# Minibinder design against a Veillonella DUF1934 protein

A tyrosine on one strand of the target, its ring covered by a binder helix, is the landmark of this site. The target is a DUF1934 domain-containing protein from Veillonella, possibly a single domain of it, and the binder is a 94-residue minibinder. All structures and effects on binding here come from prediction, so they are plausible estimates rather than measurements.

Target sequence: MEQIKRKDETLYIGSDWSRVYEIKGMDLKDATAICKFRDTNDTLLIEAECTIQDNRIYLTVKSALSLKIPRGVKQGKYDIFLIGNTYTYKIMMGSITFIPDVSMH

Starting binder: DEVDVLQMNARMRFAIIRQSLRRLREAYRRKRRRQAKEIVRFILRALIELAEDYPDDEGVRRAIRKYFRELYDEVEDDEELGRMLRKNRKLFLQ

A model of the two together, with the target as the first chain:
């Protein structure tokens, strides 16, 4: 089994969610990233906006996008794939907790 | 503003090299020589950086030598790329 970084996350529905990861040990030239969020039954919920600049991966879920998560879904999972010209590799994965808003629906 | 660092460990970096070697073999099968040259340069750089980052790790050095031999075997009929690999051979024997 490949060693993959595991990090559990929390996302507050109705707020912006963002992360920035700087990759060490590999050049990200011409690479792209994908980050999807699923519930515990593997149903796709949302996909983060992913951009790469200066060997950093920027992940964003804008508040409006987070509001599309069904209100009964409190737990899920995510991973982050890095896709280069010669590879497709899962660099991170984890569980995610969704905290529902009170005011934004 | 807060940037979290993700350090790719040696196992992850070798996994990427293995995928890149598969893509190199496919590029040669499809006669895409320009793409193959770019892949060779990527693999060579990745091996050099592993050698620099793990100079005293025997397991890493052994894996570097293994993948360098595999890479060389893939390009032995290409004079330009073969010369490139031979120029860098000493870095992997230390």
């Amino acid at each position: 089994m490949e060693q993959i970084k595991r990090k559990d996350e929390t996302l507050y529905i109705g707020s912006d969610w963002s992360r920035v990861y700087e990759i060490k040990g590999m050049d990200l030239k011409d690479a792209t990233a994908i980050c999807k969020f699923r519930d515990t039954n593997d149903t796709l919920l949302i996909e983060a906006e992913c951009t790469i600049q200066d060997n950093r991966i920027y992940l964003t879920v804008k508040s409006a996008l987070s509001l599309k998560i069904p209100r009964g879904v409190k737990q899920g999972k995510y991973d982050i794939f890095l896709i280069g010209n010669t590879y497709t590799y899962k660099i991170m994965m984890g569980s995610i907790t969704f905290i529902p808003d009170v005011s934004m629906h | 503003d807060e940037v979290d660092v993700l350090q790719m460990n040696a196992r992850m970096r070798f996994a990427i090299i293995r995928q890149s070697l598969r893509r190199l073999r496919e590029a040669y099968r499809r006669k895409r020589r320009r793409q193959a040259k770019e892949i060779v340069r990527f693999i060579l750089r990745a091996l050099i950086e592993l050698a620099e980052d793990y100079p005293d790790d025997e397991g890493v050095r052994r894996a570097i030598r293994k993948y360098f031999r595999e890479l060389y075997d893939e390009v032995e009929d290409d004079e330009e790329l073969g010369r490139m690999l031979r120029k860098n051979r000493k870095l992997f024997l230390q």

That tyrosine is target Tyr89. The binder's first helix lies across it and target Tyr87, while the second helix approaches target Asp27 and Thr86. Near the binder's N-terminus, a short strand pairs with the target strand running from Val20 to Lys24. Each variant is made from, and compared with, the parent sequence, meaning the best design so far. Changes always refer to the binder, and target residues are labelled as such.

## The helices and the loop beside the tyrosines

Ala15Lys, in the first helix, reduces predicted binding. Both alanine and lysine rest against target Tyr89, so the longer side chain finds no new partner, and the binder's Met8 shifts from target Ile91 toward target Lys24 and Gly25. A long, charged residue may suit this spot less than a compact one, though the contacts give no clear cause.

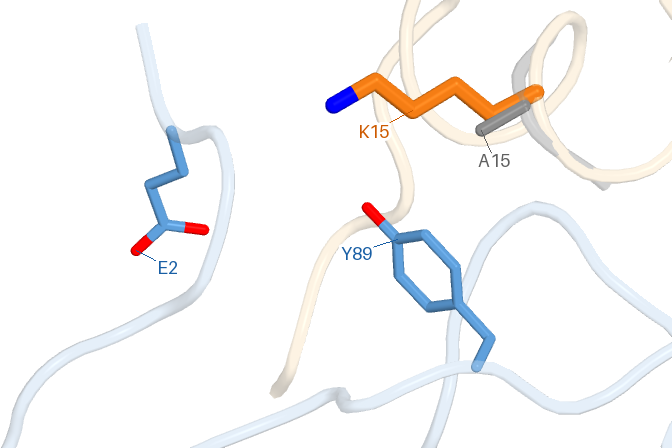
Ala15Lys beside target Glu2 and Tyr89, with the old side chain in gray, the new one in orange and target residues in blue. These views use one predicted model apiece and draw its polar contacts as dashes; the text goes by what most predictions agree on, which may be fewer bonds.

With Gln7Met and Arg23Lys together, predicted binding is essentially unchanged. On the binder strand, methionine still lies against target Lys24 but cannot make glutamine's hydrogen bond to that residue's backbone. In the first helix, lysine touches target Thr86 as arginine does. The hydrogen bond appears dispensable, and the starting design remains the parent sequence.

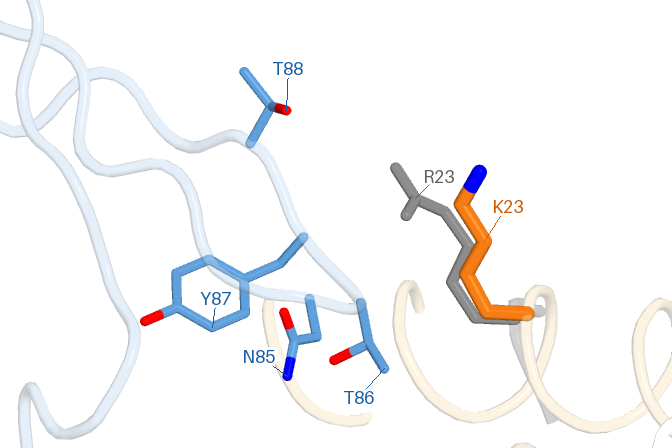
Arg23Lys with target Asn85, Thr86, Tyr87 and Thr88.

Met8His is strongly disfavored by the calculation, which no longer places the binder with confidence. Met8 sits in the loop after the binder strand, hydrogen bonding through its backbone to target Lys24 and fitting its side chain among target Ile23, Met26, Tyr89 and Ile91. A rigid, polar ring is probably a poor substitute for flexible methionine in such hydrophobic surroundings.

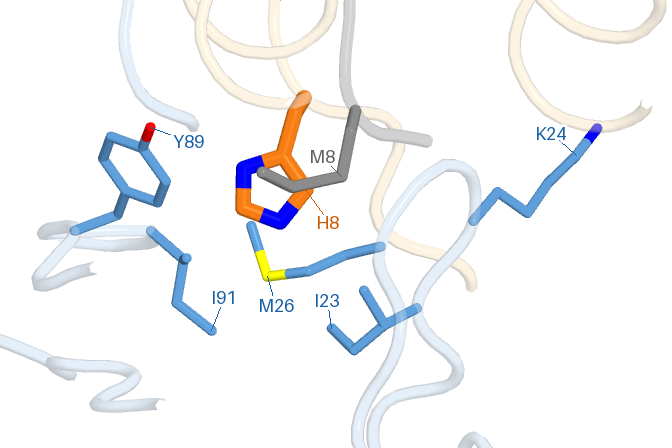
Met8His among target Ile23, Lys24, Met26, Tyr89 and Ile91.

Ile39Val, in the second helix, leaves the modelled interface about as it is. Valine is a methyl group smaller but still reaches target Thr86. The binder's Met8 shifts just as it does with Ala15Lys, which suggests that this shift is not costly in itself.

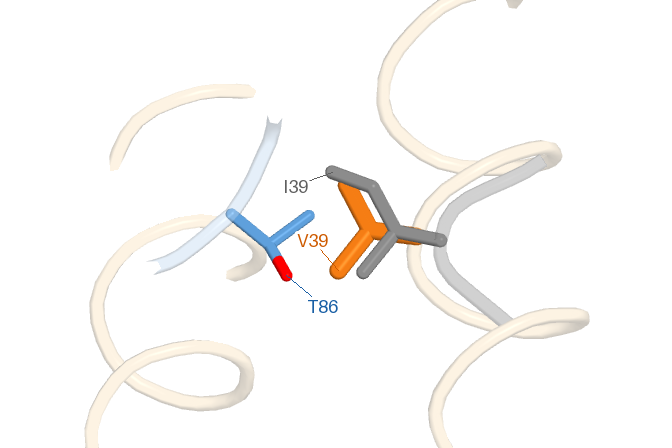
Ile39Val next to target Thr86.

Combining Val5Ile, Arg11Lys, Arg13Pro and Phe42Ile makes the modelled interface deteriorate sharply, leaving no reliable bound arrangement. In the parent sequence, Val5 leans on target Lys24, Arg11 grazes the target's N-terminus, and Phe42 in the second helix meets target Tyr87. Arg13 hydrogen bonds to the backbone of target Gly25. Proline would remove that bond and could distort the first helix, but the loss of the aromatic ring at position 42 may also matter.

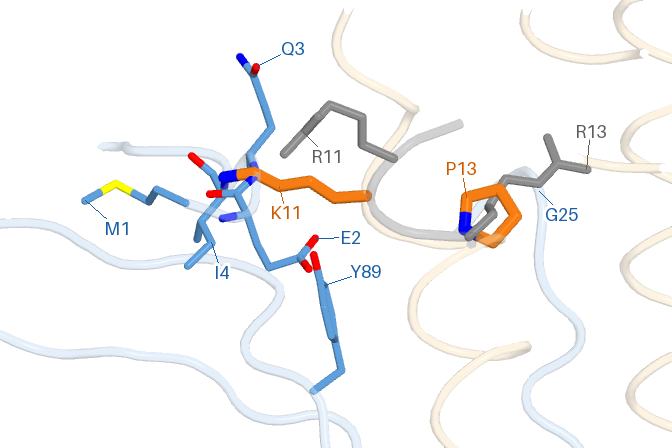
Arg11Lys and Arg13Pro, laid onto the parent's pose, with target Met1 to Ile4, Gly25 and Tyr89.

The pair Ala15Pro and Arg18Leu, both in the first helix, is computed to be roughly neutral. Proline only brushes target Tyr89, and position 18 has no lasting contact with the target as either residue. Proline often disrupts helices, yet here it is tolerated, perhaps because it is compact and uncharged like alanine. Neither change is carried forward.

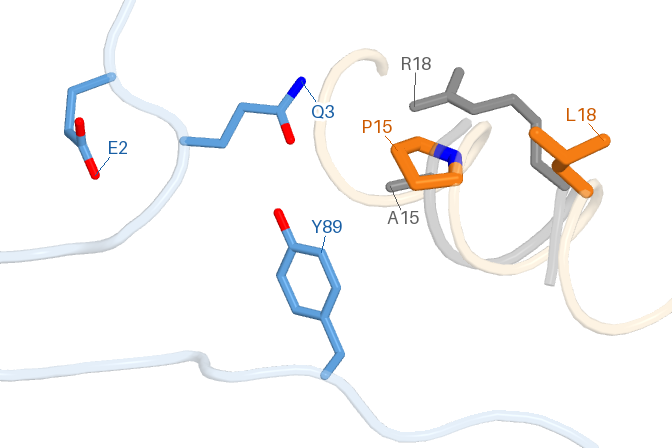
Ala15Pro and Arg18Leu with target Glu2, Gln3 and Tyr89.

For Glu2Tyr, Arg11Trp, Ser20Leu and Glu49Asp together, predicted binding is greatly reduced, and the binder's position becomes uncertain. Glu2, Arg11 and Glu49 make only glancing contacts in the parent sequence, with target Val20, the target's N-terminus and target Gly25 respectively. Ser20, in the first helix, hydrogen bonds to target Thr86, which a leucine side chain cannot do. That loss is a plausible cause, as is crowding by the new aromatic rings.

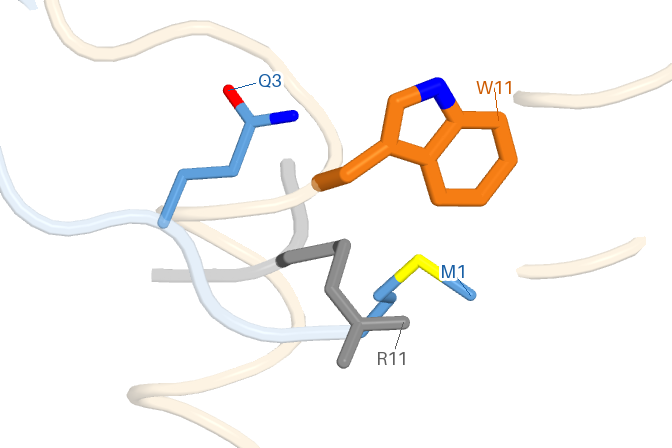
Arg11Trp near target Met1 and Gln3.

## The paired strand and the start of the first helix

Val5Arg weakens the modelled interaction. Valine, a good strand former, lies against target Lys24, whereas arginine brings a positive charge close to that lysine. The hydrogen bond from the binder's Gln7 to the same lysine's backbone also disappears. Repulsion between like charges is the likely explanation.

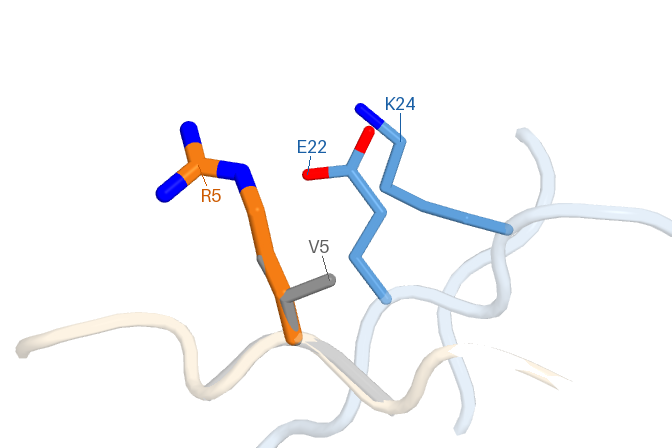
Val5Arg beside target Glu22 and Lys24.

Met12Leu is computed to be unfavorable. From the first helix, methionine spans target Gln3, Tyr89 and Ile91, while leucine keeps only the tyrosine. A new hydrogen bond from the binder's Asn9 to target Gln3 does not make up the difference. The long, unbranched side chain seems to fit this space better than a branched one.

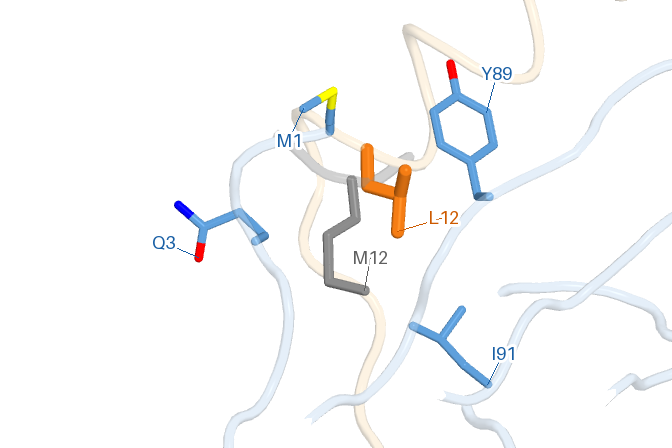
Met12Leu with target Met1, Gln3, Tyr89 and Ile91.

When Val5Glu is paired with Met12Val, the modelled interface deteriorates. Glutamate rests on target Lys24 but forms no salt bridge, despite its opposite charge. Valine at position 12, like leucine, reaches only target Tyr89. This fits a preference for methionine there, although the glutamate may share responsibility.

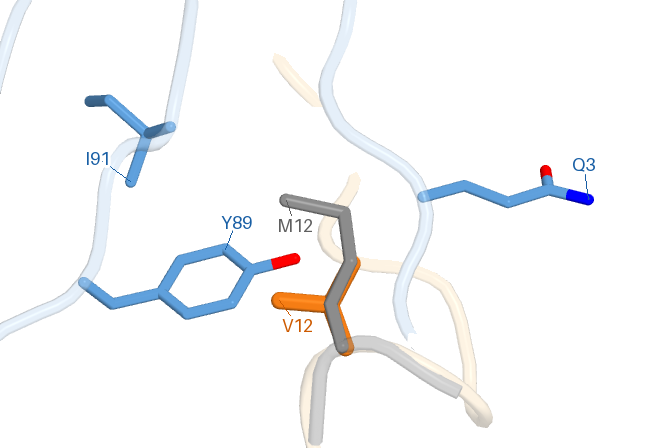
Met12Val with target Gln3, Tyr89 and Ile91.

## The methionine loop and its flanks

Ala46Leu, in the second helix, improves predicted binding. Alanine makes no steady contact with the target, whereas leucine extends to target Met26, a loop residue already touched by the binder's Met8 and Ile16. The gain probably comes from covering more of this hydrophobic side chain with a residue well suited to a helix. This variant becomes the parent sequence.

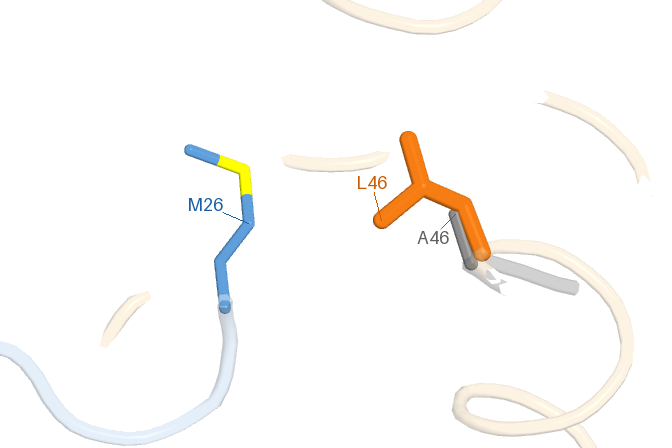
Ala46Leu facing target Met26.

Val3Phe with Ile16Thr is heavily disfavored, and the calculation settles on no dependable complex. Val3, just before the binder strand, nestles against target Val20, Glu22 and Arg56, where a phenyl ring may be too large. Ile16, in the first helix, bridges target Met26, Tyr87 and Tyr89, and the smaller, polar threonine would cover that patch poorly. Either change could account for the result.

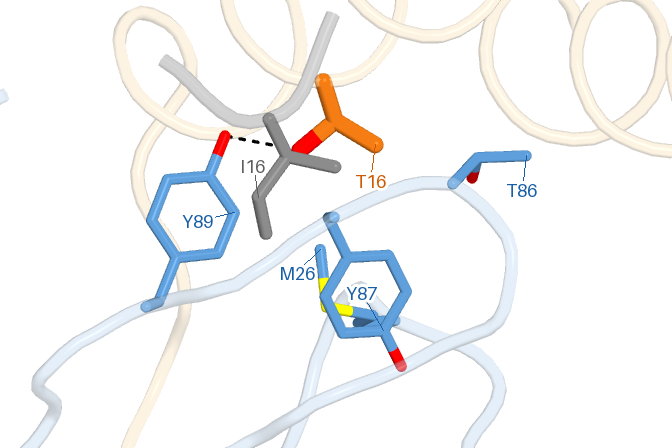
Ile16Thr among target Met26, Thr86, Tyr87 and Tyr89.

With Glu2Lys and Leu46Tyr, the modelled interaction gets weaker. Position 2 only skims target Val20 either way, and tyrosine still touches target Met26. Elsewhere, however, the binder's Ala15 and Ile16 lose target Tyr89 and its Met12 loses target Ile91, while its Met8 gains the tyrosine. The bulkier ring at position 46 may nudge the first helix out of place, though the charge reversal is not tested separately.

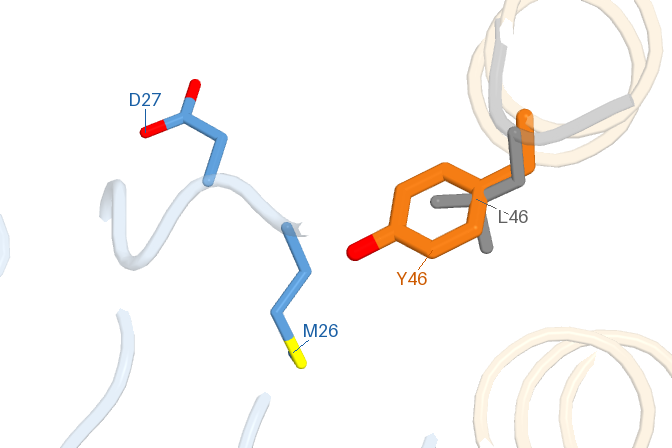
Leu46Tyr next to target Met26 and Asp27.

Asp4Glu, Leu6Pro, Arg11Ala and Phe42Tyr together cause a large drop in predicted binding, with no trustworthy placement of the binder. In the parent sequence, Asp4 pairs its backbone with target Val20 and Glu22, and Leu6 does so with target Glu22 and Lys24. Proline has no amide hydrogen to donate and would probably break this pairing. Alanine would also give up Arg11's reach to target Met1 and Gln3, and tyrosine adds a hydroxyl near target Tyr87, so proline is only the leading suspect.

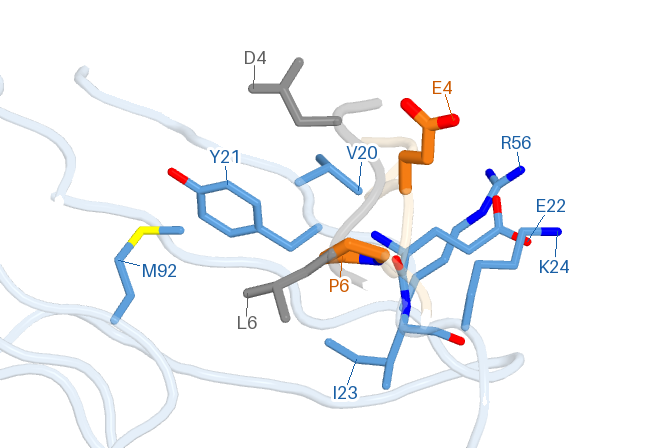
Leu6Pro and Asp4Glu, laid onto the parent's pose, with target Val20 to Lys24, Arg56 and Met92.

Glu2Val and Arg23Ser make no appreciable difference to predicted binding. Valine has the same slight contact with target Val20 as glutamate. In this parent sequence Arg23 hydrogen bonds to the backbone of target Asn85; serine bonds to that of target Thr86 instead and keeps the contact with the threonine. One bond apparently substitutes for the other, and the parent sequence stays as it is.

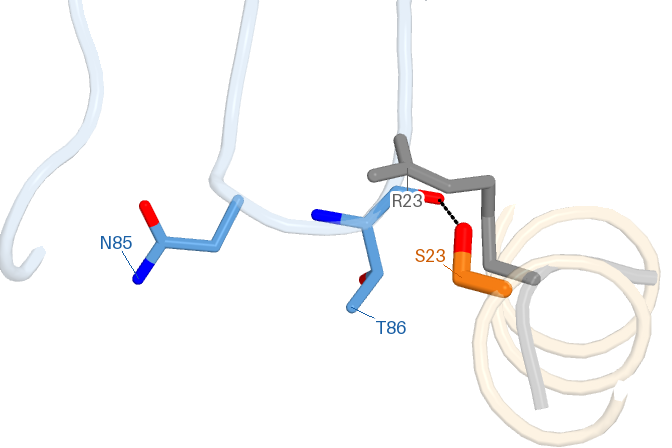
Arg23Ser beside target Asn85 and Thr86.

## The target's N-terminal segment and the helix faces

With Asp4Glu and Leu6Phe, both on the binder strand, the modelled interface improves. Glutamate keeps aspartate's salt bridge to target Lys7 and its contact with target Tyr21, and adds a salt bridge to target Lys5. Phenylalanine keeps leucine's contacts with target Ile23 and Ile91 and extends to target Lys5 and Met92. Backbone pairing survives at both positions, and the binder's Arg11 gains a hydrogen bond to the backbone of target Met1.

Longer reach and fuller hydrophobic packing may both contribute, so the pair shares the credit and both enter the parent sequence. The binder's Met12 loses target Ile91 here, which suggests that this contact alone does not explain the earlier preference for methionine.

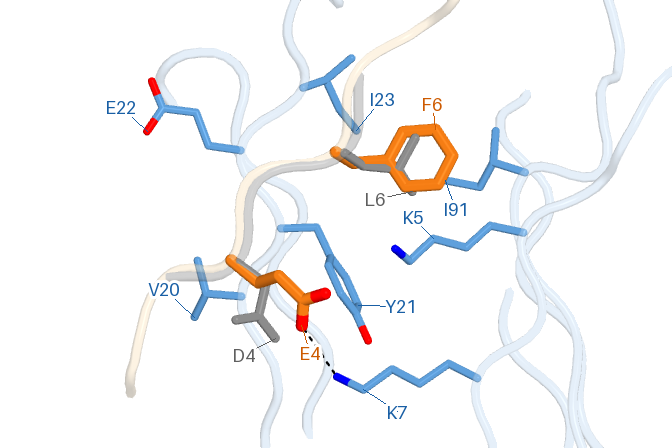
Leu6Phe and Asp4Glu with target Lys5, Lys7, Val20 to Ile23, and Ile91.

Ile16Trp with Phe42Tyr is computed to be very unfavorable, and the bound arrangement becomes uncertain. Ile16 fits among target Met26, Tyr87 and Tyr89, probably with too little room for tryptophan. Phe42 adjoins the same patch at target Tyr87, where an added hydroxyl may lack a partner. Neither position is changed alone in any variant, so their effects cannot be separated.

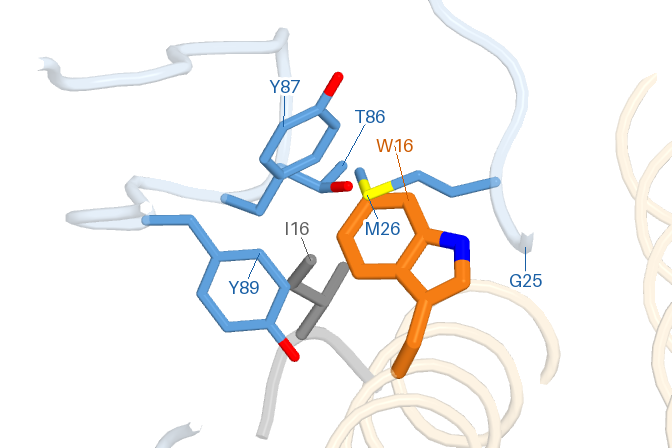
Ile16Trp among target Gly25, Met26, Thr86, Tyr87 and Tyr89.

Arg11Gln, Arg23Lys, Glu49Ser and Gly82Ala are together favored by the calculation. Gln11 gives up arginine's hydrogen bond to target Met1 and lies against target Gln3. In the second helix, Ser49 hydrogen bonds to the backbone of target Gly25, which glutamate only grazes. Lys23 keeps the contact with target Thr86, and Ala82, in the fourth helix, has no steady target contact, though it may stabilize that helix. The binder's Met8 regains target Ile91, while its Gln7 loses the hydrogen bond to target Lys24. The serine's bond is a plausible source of the gain, but no change is isolated, and all four are kept.

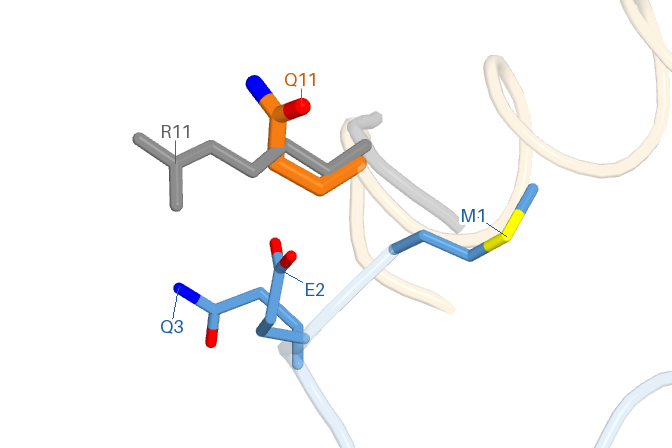
Arg11Gln beside target Met1, Glu2 and Gln3.

## The whole interface

The best design carries Asp4Glu, Leu6Phe, Arg11Gln, Arg23Lys, Ala46Leu, Glu49Ser and Gly82Ala. Its interface is modelled with confidence, and its predicted binding is much better than that of the starting design.

Final binder: DEVEVFQMNAQMRFAIIRQSLRKLREAYRRKRRRQAKEIVRFILRLLISLAEDYPDDEGVRRAIRKYFRELYDEVEDDEELARMLRKNRKLFLQ

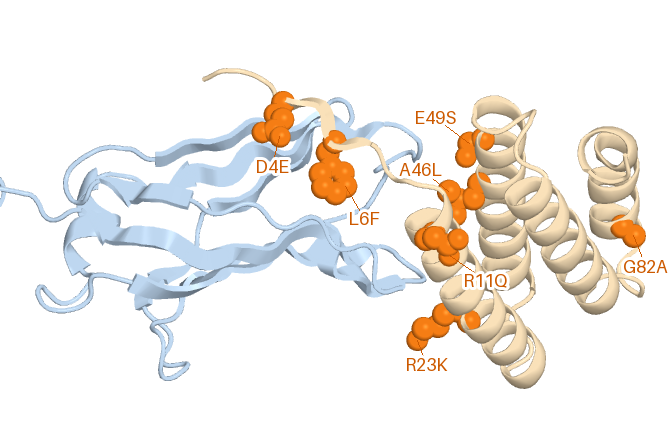
The whole final complex, with the target in pale blue, the binder in pale orange and side chains that differ from the start as orange spheres.

The predictions favor a binder that pairs a strand with target residues 20 to 24 and covers the neighboring hydrophobic surface. On that strand, they favor glutamate at position 4, reaching target Lys5 and Lys7, together with phenylalanine at position 6, over target Ile23, Ile91 and Met92. Methionine is preferred at positions 8 and 12, and leucine at position 46 adds cover for target Met26. Ile16 and Phe42 against the tyrosines are best retained, although the evidence comes only from combined changes. Arg13, Ser20 and Ser49 supply hydrogen bonds to target Gly25 and Thr86 around the rim, while positions 7, 23 and 39 accept some variation.

The calculations disfavor histidine at position 8, branched replacements at position 12, lysine at position 15 and arginine at position 5, beside target Lys24. Less directly, they argue against proline in the paired strand, a polar or oversized residue at position 16, and tyrosine at position 46.